Nanobody variants against an IclR helix-turn-helix domain-containing protein

The target, an IclR helix-turn-helix domain-containing protein: MSTETPDPLVRMAITPVLRAAAQRGACITYRDLASEAGIEAPHSIHRTTLALEAMMRDDHAAGRPLLAALAISKRGIPAPGFFQLLRELGRYDGPDEGAEAERHHARELDAALAHWGQPDA

The starting binder, a nanobody (VHH) of 120 residues: QLQLVESGGGLVQAGGSLRLSCTASGFARYMGWFRQGPGKEREFVASINLKIDRTYYADSVKGRFTISRDNAKNTLYLQMNSLKSEDTAVYYCAATEYRGSIRSDFYDYWGKGTRVTVSS

The site combined helices and loops of the target. At the start, binder R29, N49 and I52 gathered around the helical target residue D110, with binder Y98 against target E102. Binder Y56 and I102 covered target R24 to A26, while binder R99 and F106 met the target loop around G76. Residues are numbered sequentially along each chain, without an antibody numbering scheme.

All structures and effects on binding described here were computed, and none was measured in a laboratory. Each variant was made from and compared with the best design so far, called the template, and a mutation was carried forward only if it improved on that design.

The first variant carried R99Y. Binder R99 lay against target G76 and hydrogen-bonded to its backbone. The mutation was predicted to weaken binding greatly. The variant could not be placed reliably on the target, so no contacts explained the result, although tyrosine may have given up the arginine's hydrogen bond without finding a substitute.

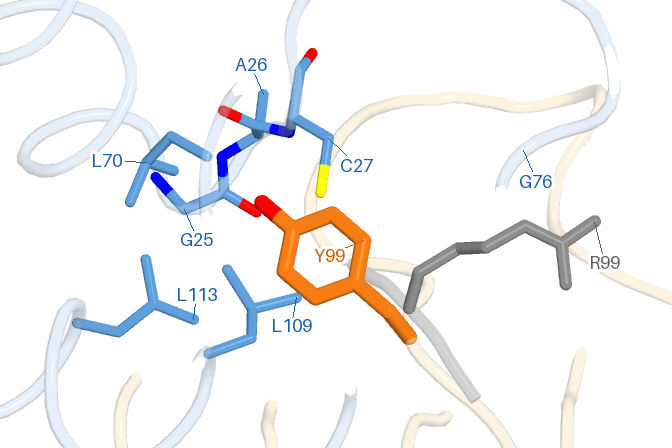
R99Y laid onto the template's pose, with the old side chain in gray, the new one in orange and target residues including C27, G76 and L109 in blue. Each close-up shows one of several predicted models, with close polar atoms joined by dashes; the text counts only contacts that most of the models share.

G100P changed the neighboring binder glycine, which only grazed target G25. This variant was predicted to bind more tightly and became the template. P100 rested against target G25 and L109, and its backbone hydrogen-bonded to that of target C27. Binder Y30 also gained a hydrogen bond to target D110, and binder Y56 reached target Q23. Proline restricts the backbone and offers a small nonpolar ring, so it probably both steadied the loop and suited the leucine surface.

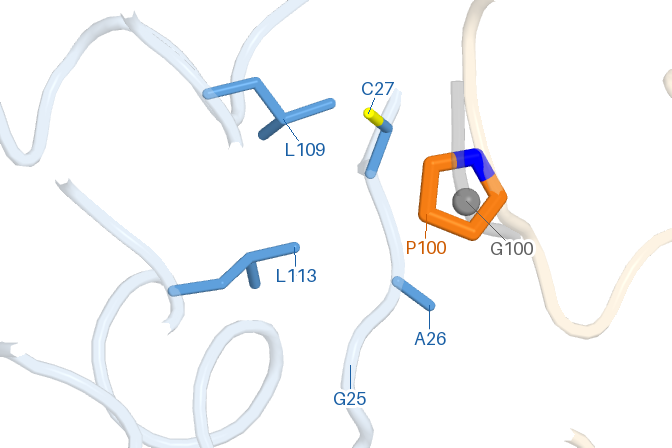
G100P with target G25, A26, C27, L109 and L113.

R99Y was then made in the template containing P100, where the arginine still touched target G76 and bonded to its backbone. The mutation was expected to enhance affinity greatly, and G100P/R99Y became the template. Y99 lay among target I72, G76, I77, E102 and H105, hydrogen-bonding to E102 and the backbone of I77. Binder P100 now also pressed against target C27, and binder F106 against target K74. Only the proline distinguished this variant from the first, which suggests that it shaped the loop so that the tyrosine could settle into this niche.

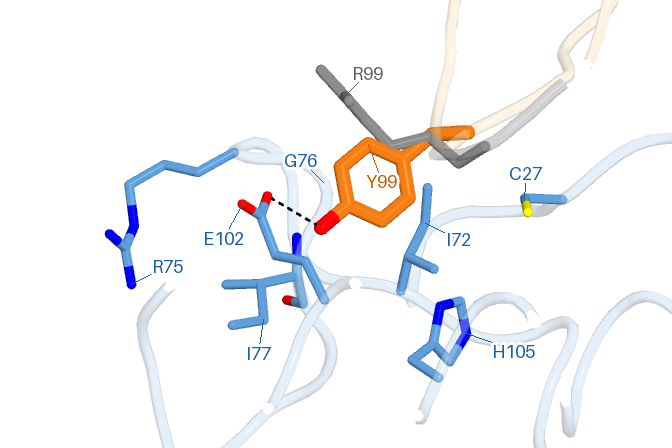
R99Y with target I72, G76, I77, E102 and H105.

Y30M replaced a binder tyrosine that touched target D110 and hydrogen-bonded to it. The calculation strongly disfavored the change. Methionine merely brushed target G25. Despite new contacts elsewhere, binder N49 lost its bond to D110, and binder R54 lost contacts with target L113 and A114. A methionine side chain cannot donate a hydrogen bond to a carboxylate, and that loss probably loosened the hold along this helix.

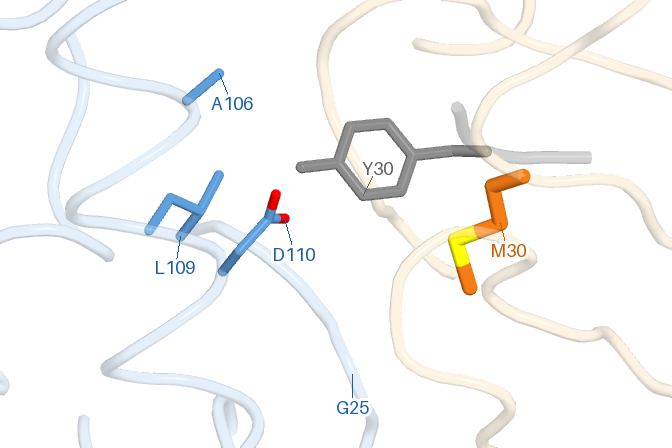
Y30M with target G25, A106, L109 and D110.

P100F put an aromatic side chain in place of the binder proline, which sat against target C27 and L109 and shared a backbone hydrogen bond with C27. The variant was predicted to bind much more weakly, and no dependable complex emerged. Phenylalanine is also nonpolar, but it was probably too bulky and lacked proline's restraint on the backbone.

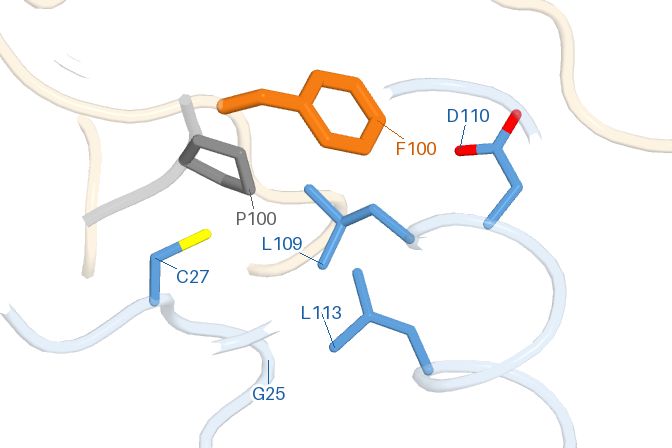
P100F with target G25, C27, L109, D110 and L113.

Y99D exchanged the binder tyrosine lodged between the target's G76 loop and its helical E102 and H105 for aspartate. This was expected to reduce affinity sharply. The binding arrangement was left uncertain. A short acidic side chain would presumably leave the ring's space empty while bringing negative charge near target E102.

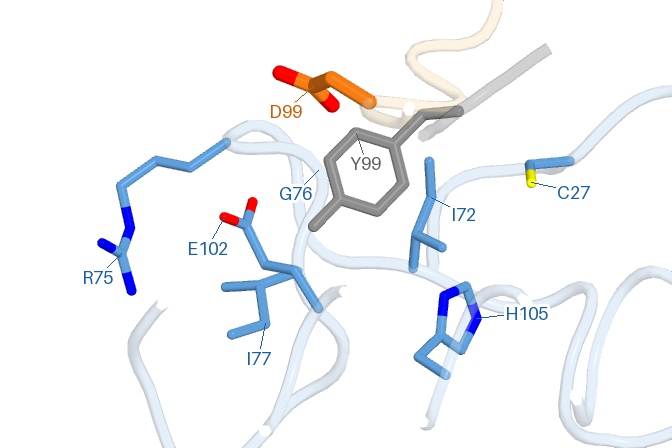
Y99D laid onto the template's pose, with target I72, G76, I77, E102 and H105.

Y99M placed a flexible, uncharged side chain at the same binder position, where tyrosine hydrogen-bonded to target I77 and E102. It was predicted to weaken binding substantially. M99 touched only target G76, and binder F106 lost target K74. Hydrophobic character alone apparently could not replace a flat ring tipped with a hydroxyl.

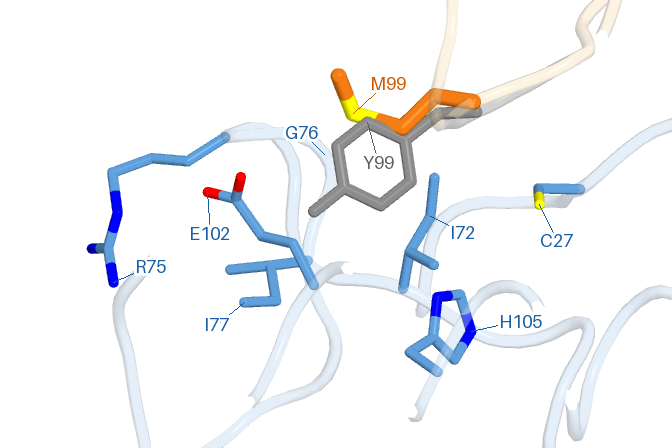
Y99M with target I72, G76, I77, E102 and H105.

R29I altered the binder arginine that leaned on target A106 and formed a salt bridge with target D110. The variant was heavily disfavored by the calculation, which gave no trustworthy placement for it. Isoleucine might suit an alanine surface, but it has neither the reach nor the charge to pair with D110, the likely cause of the drop.

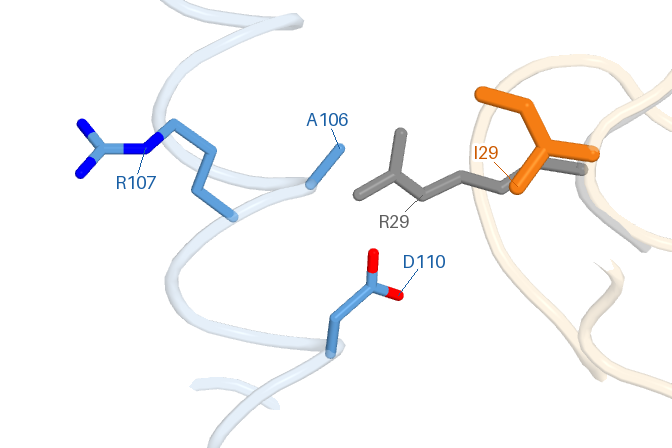
R29I with target A106, R107 and D110.

P100S introduced a small polar residue where the binder proline met target C27 and L109. The variant was predicted to bind far more weakly. Serine kept the backbone bond to C27 and added a hydrogen bond to the backbone of target G25, but the packing against C27 and L109 disappeared. Binder Y30 and R54 also lost contacts with the target helix bearing D110. The added bond seemingly could not make up for proline's rigidity and nonpolar surface.

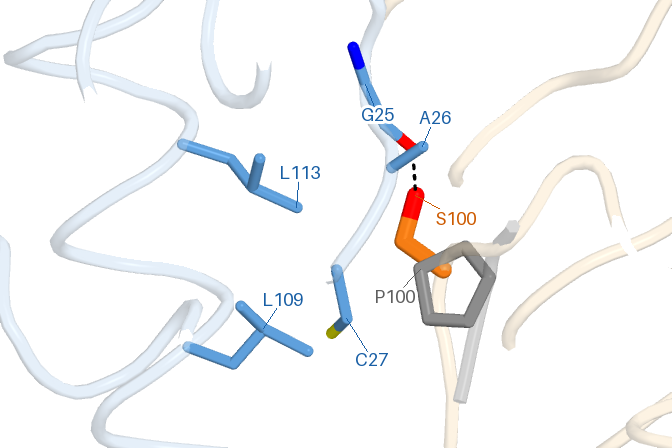
P100S with target G25, A26, C27, L109 and L113.

Y56H changed the binder tyrosine that lay across target Q23, R24 and G25. It was expected to reduce affinity markedly. Histidine touched R24 and hydrogen-bonded to its backbone, but no longer covered Q23 or G25. Binder Y30 lost its packing against target D110, and binder R54 let go of target A114. Broad coverage by the larger ring probably mattered more here than a new polar contact.

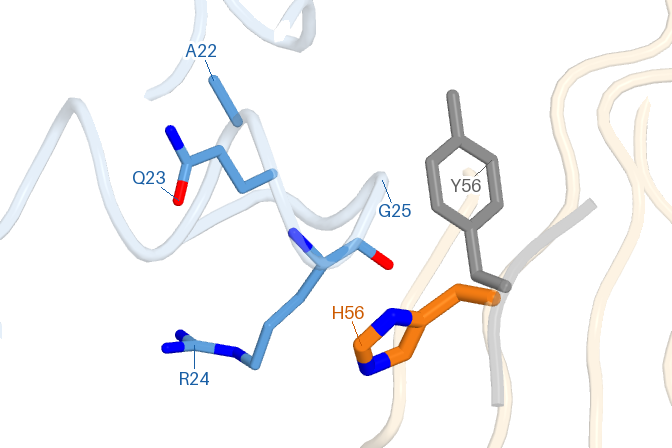
Y56H with target A22, Q23, R24 and G25.

Y98H made the same exchange at the binder tyrosine resting on target E102 and R103. The calculation strongly disfavored it. H98 had no consistent contact with the target. Although binder Y99 gained contacts, target D110 lost its salt bridge with binder R29, its packing with binder Y30 and its hydrogen bond with binder N49. Y98 may therefore have braced the nanobody in an orientation that let those residues reach the aspartate.

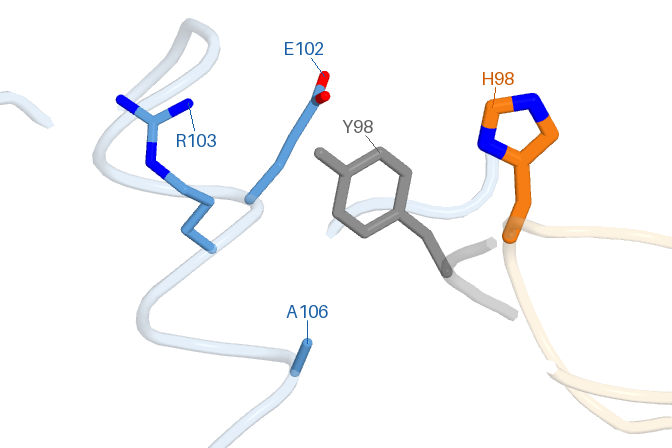
Y98H with target E102, R103 and A106.

F106W enlarged the binder ring that contacted target T29, I72, K74 and G76. The mutation was predicted to weaken binding greatly. Tryptophan kept T29 and I72 and reached target C27, but left K74 and G76, while binder Y30 and N49 lost their hydrogen bonds to target D110. Making room for the larger ring probably shifted the nanobody at the expense of contacts across the site.

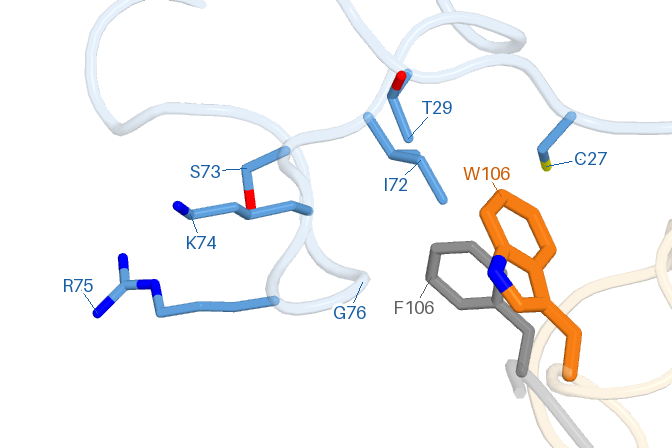
F106W with target C27, T29, I72, K74 and G76.

Y99H substituted a smaller aromatic ring for the binder tyrosine that spanned target I72, G76, I77, E102 and H105. The variant was predicted to bind much more weakly. Histidine only touched G76 and bonded to its backbone, much as the original arginine had. Like the other residues tried here, it apparently lacked the combination of shape, reach and hydroxyl needed to join the target's loop and helix.

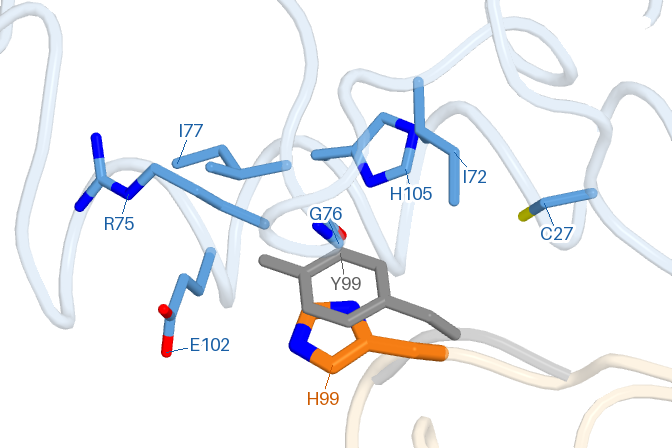
Y99H with target I72, G76, I77, E102 and H105.

P100Y brought tyrosine to the binder position beside target C27 and L109. It was expected to reduce affinity severely, and the model did not settle on a credible complex. As with phenylalanine, crowding and a more mobile loop were plausible causes, and an added hydroxyl would remedy neither.

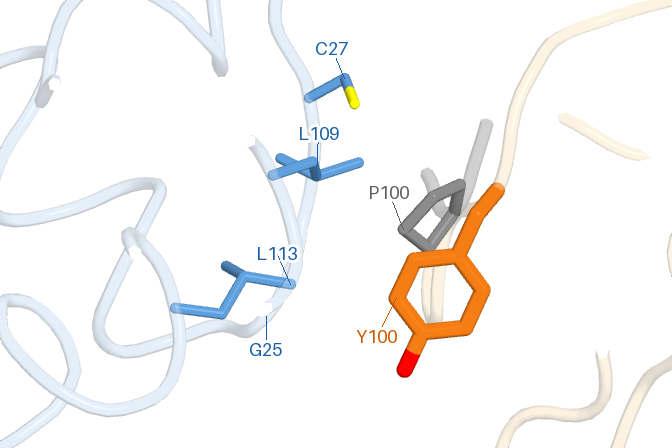
P100Y with target G25, C27, L109 and L113.

S101V replaced a binder serine that made only glancing contact with target A26 and C27. The change was strongly disfavored by the calculation, and the nanobody's position became uncertain. The serine's sparse contacts did not explain so large an effect. Branched valine may have been a poor fit for the loop's conformation.

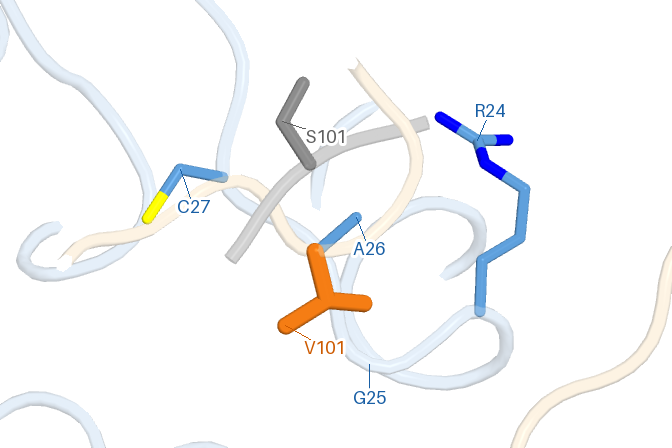
S101V laid onto the template's pose, with target R24, G25, A26 and C27.

P100L set an aliphatic side chain where the binder proline touched target C27 and L109. This variant was predicted to bind far more weakly and had no reliable bound structure. Taken with glycine, serine and the aromatic residues, it suggested that the position needed compactness and a constrained backbone together.

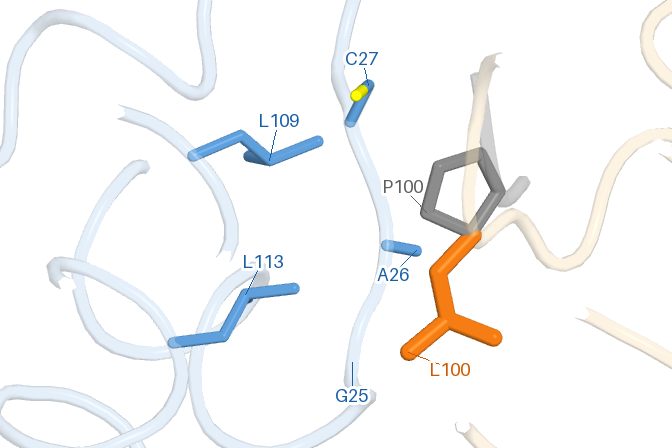
P100L laid onto the template's pose, with target G25, C27, L109 and L113.

R29K swapped one positive residue for another at the binder position that contacted target A106 and paired with target D110. It was predicted to weaken binding considerably. Lysine kept the salt bridge but lost A106, and binder Y30 and N49 no longer hydrogen-bonded to D110. Together with R29I, this implied that arginine's length and flat guanidinium group helped organize the cluster in a way that charge or nonpolar surface alone could not.

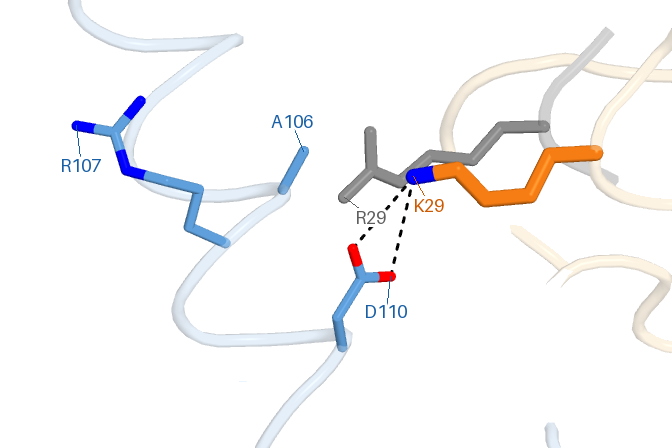
R29K with target A106, R107 and D110.

R54S shortened the binder arginine that lay against target A114 and hydrogen-bonded to the backbone of target L113 and A114. The mutation was expected to reduce affinity greatly. No convincing placement was obtained, but serine was probably too short to reach the backbone carbonyls near the end of this helix, which are natural partners for arginine.

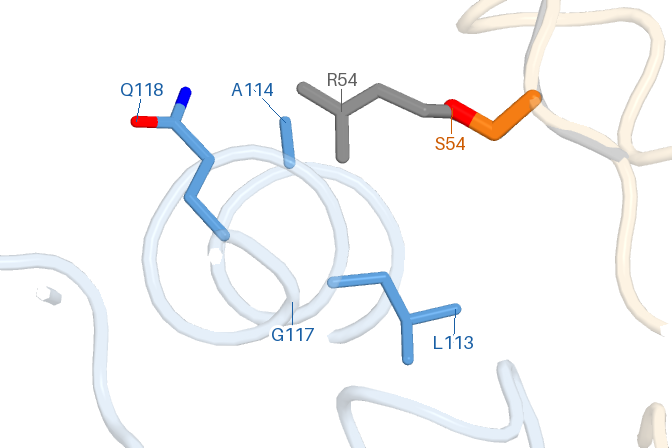
R54S with target L113, A114, G117 and Q118.

The best design overall was G100P/R99Y, which was predicted to bind far more tightly than the start and had a confidently modelled interface.

Its sequence: QLQLVESGGGLVQAGGSLRLSCTASGFARYMGWFRQGPGKEREFVASINLKIDRTYYADSVKGRFTISRDNAKNTLYLQMNSLKSEDTAVYYCAATEYYPSIRSDFYDYWGKGTRVTVSS

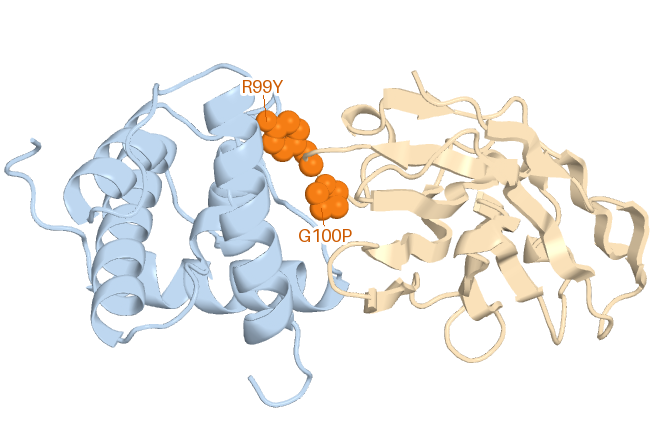
The whole final complex, with the target in pale blue, the binder in pale orange and the mutated binder side chains Y99 and P100 as orange spheres.

For this target, the predictions favored a compact, rigid proline at binder position 100, against target C27 and L109, and a tyrosine at 99 linking the target's G76 loop to E102 and H105. The tyrosine helped only once the proline was present. Target D110 was best served by binder R29, Y30 and N49, which supplied a salt bridge and hydrogen bonds, with binder K51 and I52 packed alongside. The predictions also favored a long hydrogen-bond donor, arginine, at binder position 54, broad tyrosine rings at 56 and 98, and phenylalanine at 106. Binder R103 formed a salt bridge with target D32, although, like binder N49, K51 and I52, it was never varied.

The changes to avoid in the binder, according to the calculation, were bulk or flexibility at 100, valine at 101, a larger ring at 106, smaller or nonaromatic replacements for the interface tyrosines, and loss of arginine at 29 or 54. Keeping a charge or adding a local hydrogen bond was not enough when the surrounding packing and the contacts around target D110 gave way.